# Side-chain changes in a nanobody against a bacterial ABM domain-containing protein

The target, a bacterial ABM domain-containing protein, has this sequence: MVDNCVSIHPYFVIKPGCSDQFREVCKKFISKTSSEQGCLYYGFSFAGHQAFCREGYVDADAALLHLDNVGVVIQEALQYAEIERLEIHGNADQLDILKEKVAALNPVLFTLEQGFRH

The starting binder is this nanobody (VHH): QVQLQESGGGLVQAGGSLRLSCTTSGFIDGINMVSWFRQAPGEEREFVGAIRLSDGTTYYADSVKGRFTISRDNAKNTFYLQMNSLKTEDTAVYYCAALDPDSPLFFLPSAYKYWGQGTQVTVSS

Folding the sequences together gives this model.
């Protein structure tokens, strides 16, 4: 079974005093993302001053459309948090589609070799 | 290769207006977006707004939304930043930049390889 899902794994560290502002930005991410037909799941998880977005897309093109859709919101988020680590997971063909276009964020690319998705 | 040059900067009182121009020369085919960034002393370059060349869609940072407008002339060699209701915090050097190749990361300076020289905007109280 070919799994073309691309998942994005951003690890945020919220800046001191910016917890409320960062959470308001998360609402903007949710609002803009909720209409994306290619988004499979999307939500923010928190552990103290750390935040994470659980997000998956049907394929690399859907992930790129998402980044374009929320680009201005990402800029706002970076005023209140830093991205400590960014991972993007997908099969080799999907990662090949996106890697040059996302290089400016310095993601670690994880090639999916084994697994399934229902 | 594309070359970019900004003009129209100057001194303006708070509440005033100013229009910046970005004149492009050279090969513009393949350019996806033209964007404006600004940099205050001691700060990093900050995204201001962008216009997508394929369909004219505009994007704005929240700090300037409703006050600044990006447009393109019909000859497609000049891009404008109309700045209204200027505030002292808008004081900065303003840069235009061109995105090639295409990338969703149009808000990051590191995604751009074509930059103008910058034009100073100073907003006095």
């Amino acid at each position: 079974m070919v799994d073309n899902c691309v998942s994005i794994h951003p690890y945020f560290v919220i800046k001191p005093g910016c917890s409320d502002q960062f959470r308001e930005v998360c609402k903007k991410f949710i609002s803009k993302t909720s209409s994306e037909q290619g988004c499979l799941y999307y939500g923010f998880s928190f552990a103290g001053h750390q935040a994470f977005c659980r997000e998956g897309y049907v394929d690399a093109d859907a992930a790129l459309l998402h980044l374009d859709n929320v680009g201005v919101v990402i800029q706002e988020a970076l005023q209140y948090a830093e991205i400590e680590r960014l991972e993007i997971h997908g099969n080799a063909d999907q990662l090949d589609i996106l890697k040059e276009k996302v290089a400016a964020l310095n993601p670690v690319l994880f090639t999916l070799e084994q697994g399934f998705r229902h | 290769q594309v070359q970019l040059q900004e003009s129209g900067g100057g001194l303006v009182q708070a509440g005033g207006s100013l229009r910046l121009s970005c004149t492009t020369s050279g090969f513009i085919d393949g350019i996806n977006m033209v964007s404006w960034f600004r940099q205050a002393p001691g700060e990093e370059r900050e995204f201001v707004g962008a216009i997508r060349l394929s369909d004219g869609t505009t994007y704005y940072a929240d700090s300037v939304k409703g006050r600044f407008t990006i447009s393109r002339d019909n000859a497609k060699n000049t891009f404008y930043l109309q700045m209204n209701s200027l505030k002292t915090e808008d004081t900065a050097v303003y840069y235009c930049a061109a995105l090639d190749p295409d990338s969703p990361l149009f808000f990051l300076p590191s995604a751009y390889k074509y930059w103008g020289q910058g034009t100073q905007v100073t907003v006095s109280s």

The site lies on the target's helices, mainly from Leu64 to Glu76 and from Lys101 to Leu105. The binder's CDR3 loop covers the nonpolar side chains there, while binder Arg52 and Asp62 form salt bridges with target Asp68 and Lys28, respectively. Numbering is sequential along each chain and follows no antibody scheme.

All structures and binding effects here, however plausible, are computed rather than measured. Every change falls in the binder's CDR3, and each variant is built on and compared with the running best, initially the starting design.

## 1. Proline in place of Phe107

Binder Phe107 rests against target Gly71, Ile74 and Gln75. Any binding penalty from proline here?

Result: Yes, a predicted penalty, so the starting design stays. The variant has no reliable pose, but proline probably cannot cover the surface that the aromatic ring does.

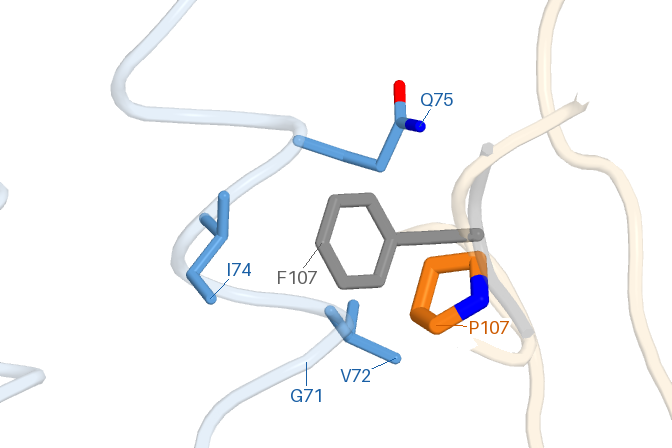
Proline (orange) in place of binder Phe107 (gray), with target Gly71, Ile74 and Gln75 (blue). The close-ups each come from a single predicted structure, whose polar contacts are dashed; the text counts only contacts that most of the models share.

## 2. Glutamine in place of Ser103

Binder Ser103 hydrogen-bonds to the backbone of target Lys101. Would glutamine leave the nanobody binding any differently from the running best?

Result: Yes, it is predicted to bind more weakly, and serine stays. The new contacts are uncertain; a longer side chain may overshoot the backbone that serine reaches.

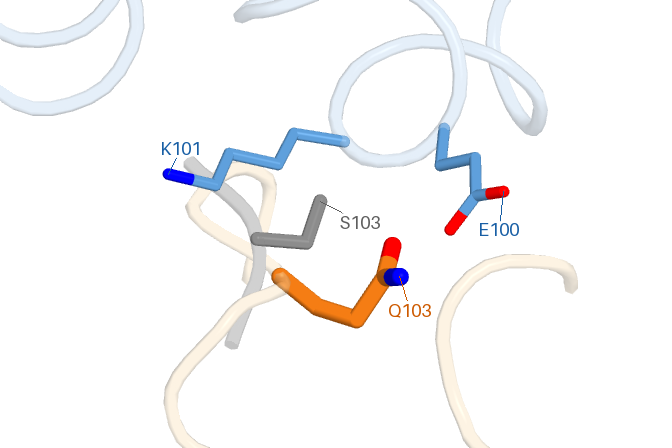
Glutamine in place of binder Ser103, with target Glu100 and Lys101.

## 3. Phenylalanine in place of Leu105

Binder Leu105 nestles against target Val102, Ala104 and Leu105. Is phenylalanine here deleterious to binding?

Result: Yes, deleterious in the prediction, and the change is dropped. No clear pose emerges. Both residues are hydrophobic, so the ring's size or flatness is the likelier problem.

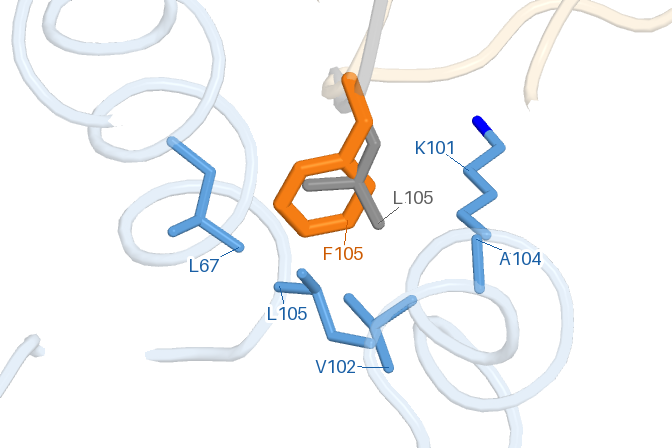
Phenylalanine in place of binder Leu105, with target Val102, Ala104 and Leu105.

## 4. Tyrosine in place of Leu108

Binder Leu108 touches target Ala104 and Leu105. Does tyrosine bring any binding penalty?

Result: Yes, a computed penalty, so leucine remains. The variant cannot be placed with confidence, but a large ring with a polar tip may fit this nonpolar patch poorly.

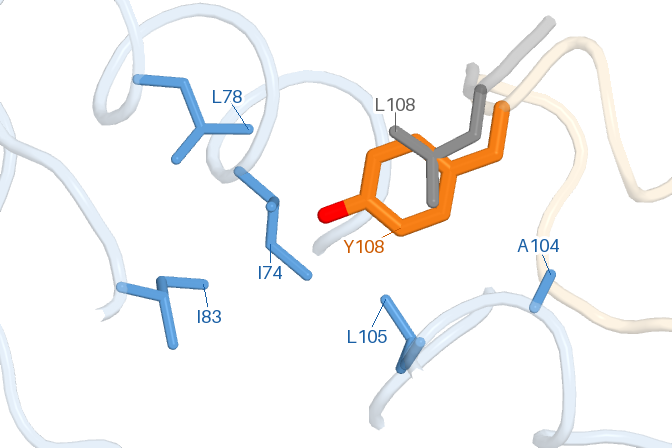
Tyrosine in place of binder Leu108, with target Leu78, Ala104 and Leu105.

## 5. Glutamate in place of Ser103

The hydroxyl of binder Ser103 bonds to the target backbone at Lys101. Would the nanobody bind any differently with glutamate?

Result: Yes, more weakly as modelled, and serine is retained. A negative charge might seem to suit the nearby lysine, but no dependable pose supports that pairing. As with glutamine, length may be the obstacle.

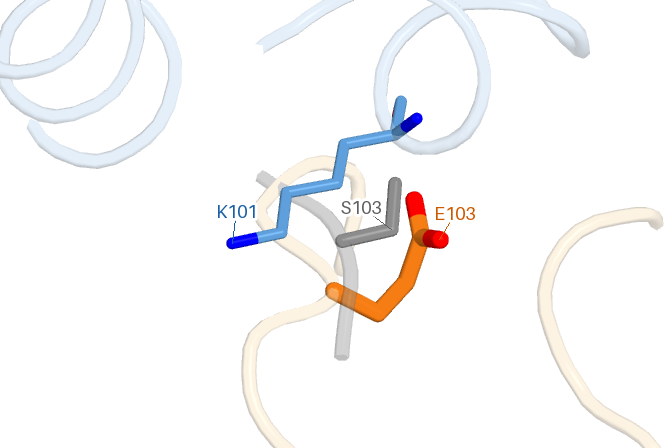
Glutamate in place of binder Ser103, with target Lys101.

## 6. Proline in place of Phe106, methionine in place of Ser110

Binder Phe106 lies on target Asp68 and Val72, while binder Ser110 only grazes target Ala104. Is this pair of changes deleterious?

Result: Yes, it is predicted to be, and neither is kept. The binding geometry is unresolved. Losing the ring and constraining the backbone could both hurt, though methionine may share the blame.

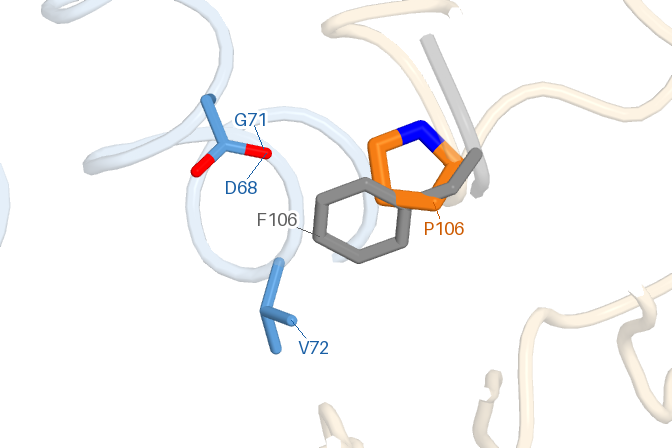
Proline in place of binder Phe106, with target Asp68, Gly71 and Val72.

## 7. Phenylalanine in place of Ser103, tyrosine in place of Pro104

Binder Ser103 bonds to the backbone of target Lys101, and binder Pro104 contacts target Leu64, Leu67, Asp68 and Lys101. Any penalty from two aromatic residues here?

Result: Yes, a modelled penalty, and both are discarded. Adjacent rings may crowd the loop, although there is no trustworthy pose to confirm this or to separate their effects.

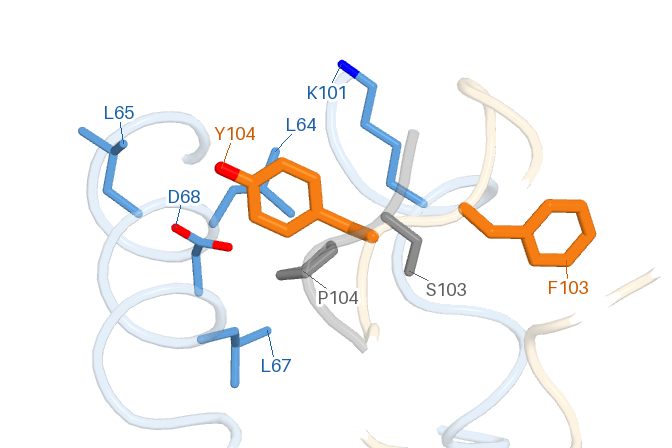
Phenylalanine and tyrosine in place of binder Ser103 and Pro104, with target Leu64, Leu67, Asp68 and Lys101.

## 8. Tryptophan in place of Leu105

Binder Leu105 meets target Val102, Ala104 and Leu105. Would tryptophan make the nanobody bind any differently?

Result: Yes, weaker binding is expected, so the running best stands. The contacts cannot be read reliably, but together with phenylalanine this suggests a spot too confined for aromatic rings.

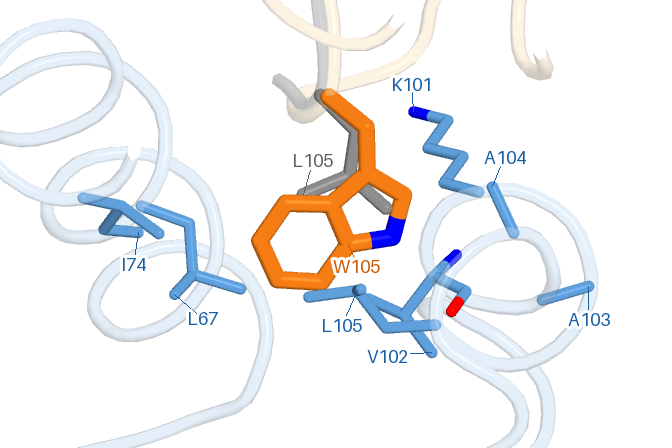
Tryptophan in place of binder Leu105, with target Leu67, Ile74, Val102 and Leu105.

## 9. Tyrosine in place of Ser103

Binder Ser103 reaches the backbone of target Lys101 with a hydroxyl, a group tyrosine also carries. Is the change deleterious?

Result: Yes, deleterious as computed, with an uncertain pose, and serine stays. Tyrosine holds its hydroxyl much farther out. Amide, acid and ring all fare worse here, which points to size as the common cause.

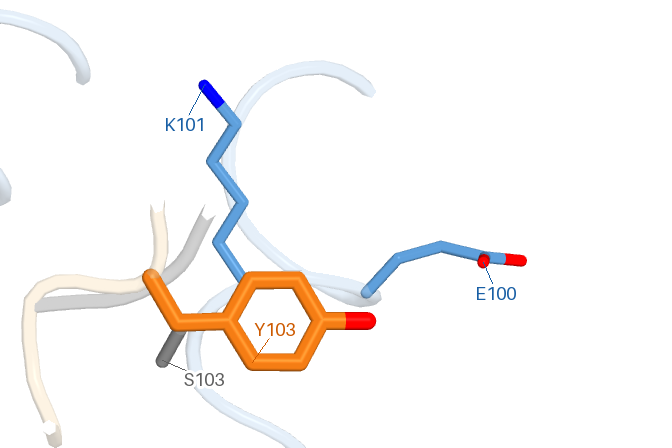
Tyrosine in place of binder Ser103, with target Glu100 and Lys101.

## 10. Glutamate in place of Ser110

Binder Ser110 just brushes target Ala104. Any binding penalty from glutamate?

Result: None is predicted, and no bonus either, so the change is not adopted. Glutamate makes the same glancing contact, probably leaving its charge in solvent.

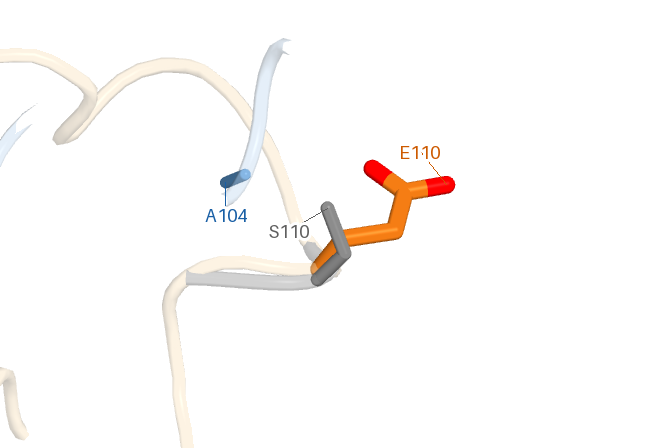
Glutamate in place of binder Ser110, with target Ala104.

## 11. Asparagine in place of Phe107, phenylalanine in place of Leu108

Binder Phe107 covers target Gly71, Ile74 and Gln75, and binder Leu108 meets target Ala104 and Leu105. Would this variant bind any differently from the running best?

Result: Yes, more weakly by prediction, and it is set aside. Its placement is doubtful. Either the loss of nonpolar surface at binder position 107 or the extra bulk at 108 could be responsible.

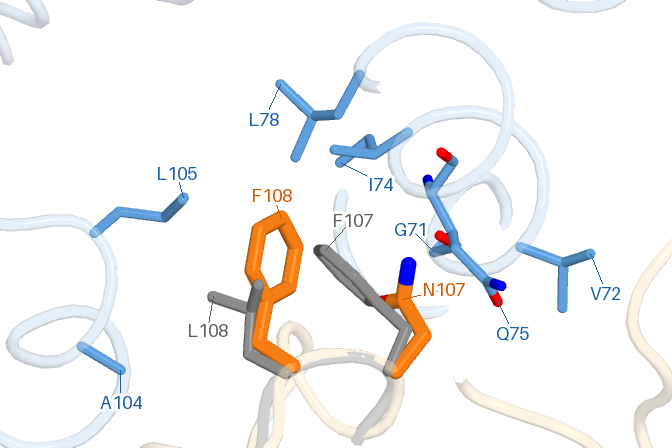
Asparagine and phenylalanine in place of binder Phe107 and Leu108, laid onto the earlier design's pose, with target Ile74, Gln75, Ala104 and Leu105.

## 12. Phenylalanine in place of Ala111

Binder Ala111 makes only faint contact with target Ala104. Is phenylalanine here deleterious to binding?

Result: Yes, it is modelled as deleterious, and alanine stays. No convincing pose is available to explain why. A position with little target contact may still lack room for a ring.

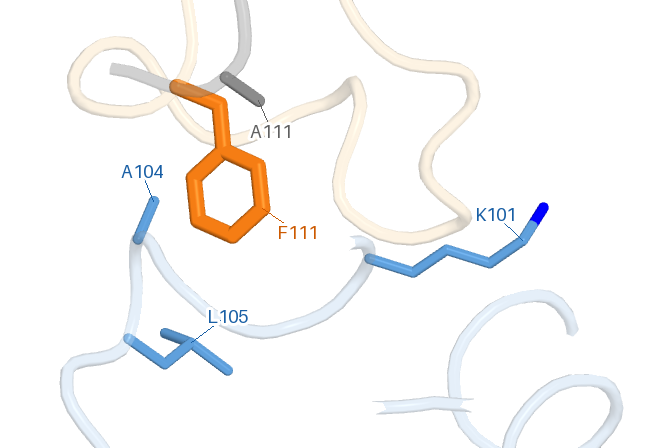
Phenylalanine in place of binder Ala111, with target Lys101, Ala104 and Leu105.

## 13. Tyrosine in place of Ala111

Binder Ala111 scarcely reaches target Ala104. Any penalty from tyrosine, a more polar ring?

Result: Yes, a predicted penalty, so this change is dropped too. The pose is again unsettled. The bulk shared by the two rings may obstruct the target or distort the loop.

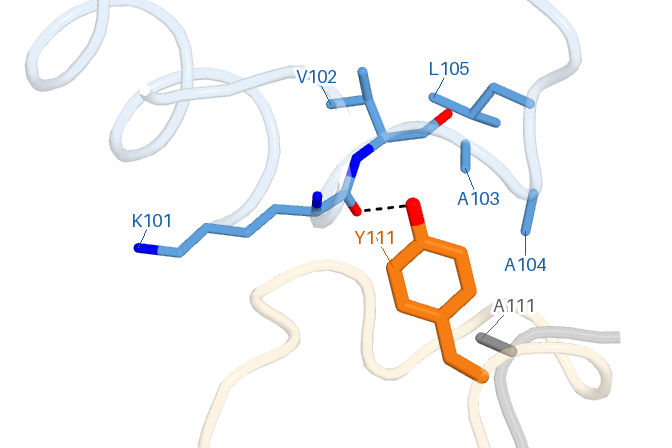
Tyrosine in place of binder Ala111, with target Lys101, Ala104 and Leu105.

## 14. Isoleucine in place of Pro104

Binder Pro104 sits against target Leu64, Leu67, Asp68 and Lys101. Would isoleucine leave the nanobody binding any differently?

Result: Yes, it is predicted to bind far more strongly, and this variant becomes the running best. Ile104 keeps target Leu64, Leu67 and Lys101, trades Asp68 for Val102, and forms a backbone-to-backbone hydrogen bond with Lys101. Proline has no backbone NH to donate, so the gain plausibly combines a new donor with a better hydrophobic fit.

Elsewhere, binder Asp102 gains its own backbone bond with target Lys101, and binder Tyr59 leans on target Asp68. Binder Phe47 loses its backbone hydrogen bond to target Gln75.

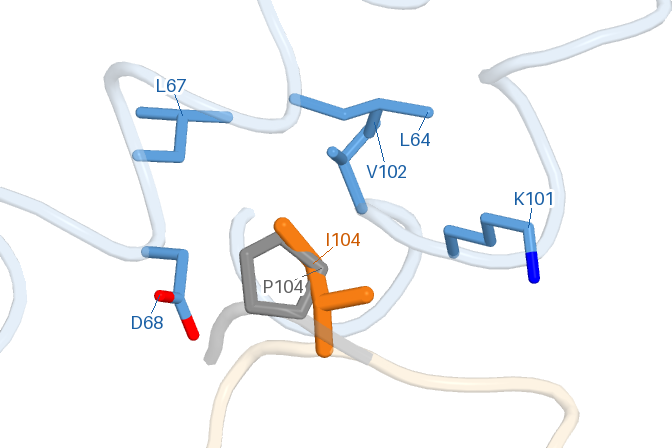
Isoleucine in place of binder Pro104, with target Leu64, Leu67, Lys101 and Val102.

## 15. Isoleucine in place of Leu108

In the new running best, binder Leu108 still contacts target Ala104 and Leu105. Is its isomer isoleucine deleterious?

Result: Yes, severely so in the prediction, and leucine stays. Ile108 touches target Leu105 but loses Ala104. Binder Ser103 also loses its bond to the backbone of target Lys101, although binder Phe47 gains contact with target Val72. Branching closer to the backbone may shift the loop, so shape seems to matter even at equal size.

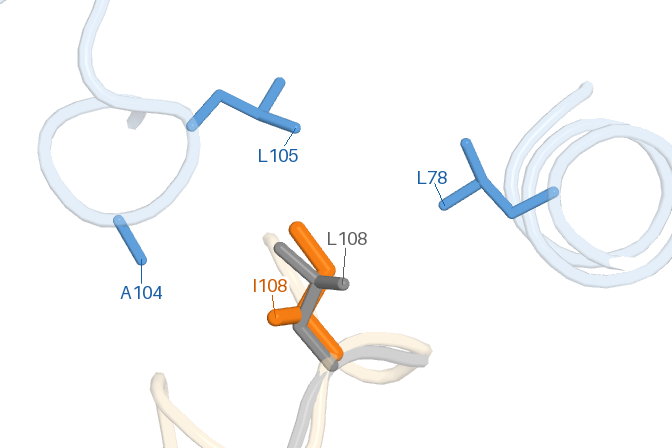
Isoleucine in place of binder Leu108, with target Leu78, Ala104 and Leu105.

## 16. Glutamine in place of Asp102, aspartate in place of Phe106

Binder Asp102 shares a backbone hydrogen bond with target Lys101, and binder Phe106 now covers target Asp68, Gly71 and Val72. Any penalty from changing both?

Result: Yes, a large computed penalty, and neither change survives. There is no reliable pose. Aspartate removes the ring and could be repelled by target Asp68, but its effect cannot be separated from that of glutamine.

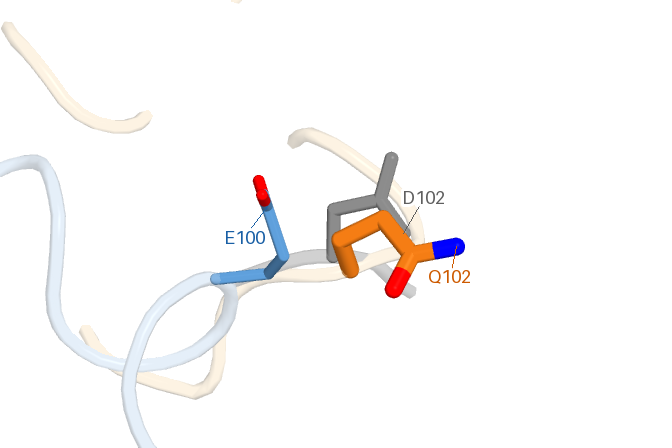
Glutamine in place of binder Asp102, with target Glu100.

## 17. Tyrosine in place of Phe106

The ring of binder Phe106 lies across target Asp68, Gly71 and Val72. Would the nanobody bind any differently with tyrosine?

Result: Yes, more strongly as modelled, and Tyr106 joins Ile104 in the running best. Tyrosine preserves the packing and adds hydrogen bonding to the backbone of those same target residues. Its hydroxyl probably helps anchor a ring that already fits.

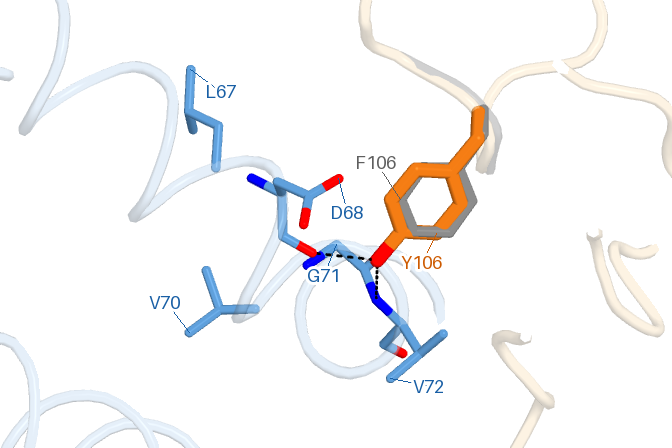
Tyrosine in place of binder Phe106, with target Asp68, Gly71 and Val72.

## 18. Lysine in place of Pro101, isoleucine in place of Leu105

Binder Pro101 has no lasting contact with the target, while binder Leu105 touches target Val102, Ala104 and Leu105. Is this pair of changes deleterious?

Result: No; it is predicted to be advantageous, and both are carried forward. The binder's new Lys101 only skims the target's Lys101, and Ile105 keeps leucine's partners. Binder Phe107 now reaches target Leu105, while binder Leu108 loses its packing against target Ala104 and Leu105. The loop may settle into a better fit, but the contacts do not clearly explain the gain, and neither change can be credited alone.

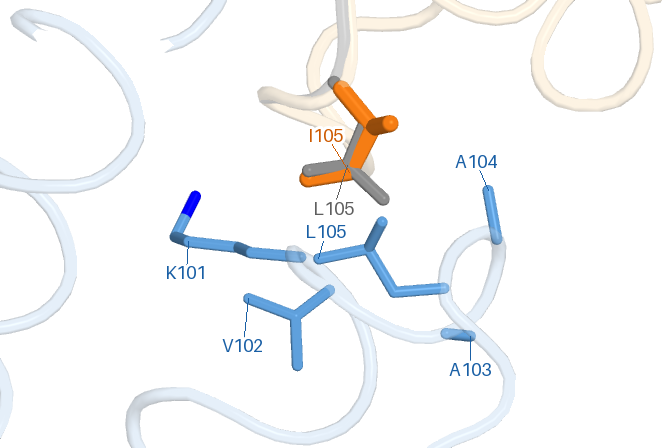
Isoleucine in place of binder Leu105, with target Val102, Ala104 and Leu105.

## What this target wants from a binder

The overall best is variant 18, which carries Lys101, Ile104, Ile105 and Tyr106. It is predicted to bind far better than the starting design, and its interface is modelled with confidence.

Its sequence is: QVQLQESGGGLVQAGGSLRLSCTTSGFIDGINMVSWFRQAPGEEREFVGAIRLSDGTTYYADSVKGRFTISRDNAKNTFYLQMNSLKTEDTAVYYCAALDKDSIIYFLPSAYKYWGQGTQVTVSS

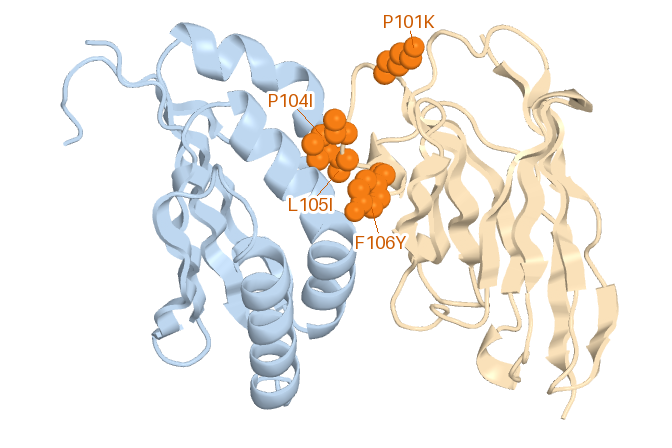
The whole final complex, with the target pale blue, the binder pale orange and the side chains that differ from the start as orange spheres.

The predictions favor a largely hydrophobic CDR3 core at binder positions 104 to 107. Isoleucine suits 104, where it meets target Leu64 and bonds backbone to backbone with target Lys101. Position 105 prefers an aliphatic side chain against target Val102, Ala104 and Leu105. Tyrosine at 106 combines packing with hydrogen bonding along target Asp68, Gly71 and Val72, and phenylalanine at 107 spans target Gly71, Ile74 and Leu105.

Around this core, binder Asp102 bonds to the backbone of target Lys101, binder Arg52 and Tyr59 engage target Asp68, binder Asp62 pairs with target Lys28, and binder Phe47 rests on target Gln75. None of these is changed on its own, so their individual worth is unknown. So is the cost of binder Asp62 and Asp102 lying near the like charges of target Glu76 and Glu100.

The predictions also favor keeping serine at binder position 103, leucine at 108 and alanine at 111, while 110 tolerates glutamate. They disfavor larger residues at 103, aromatic rings at 105, 108 or 111, isoleucine at 108, and variants that give up the ring at 106 or 107.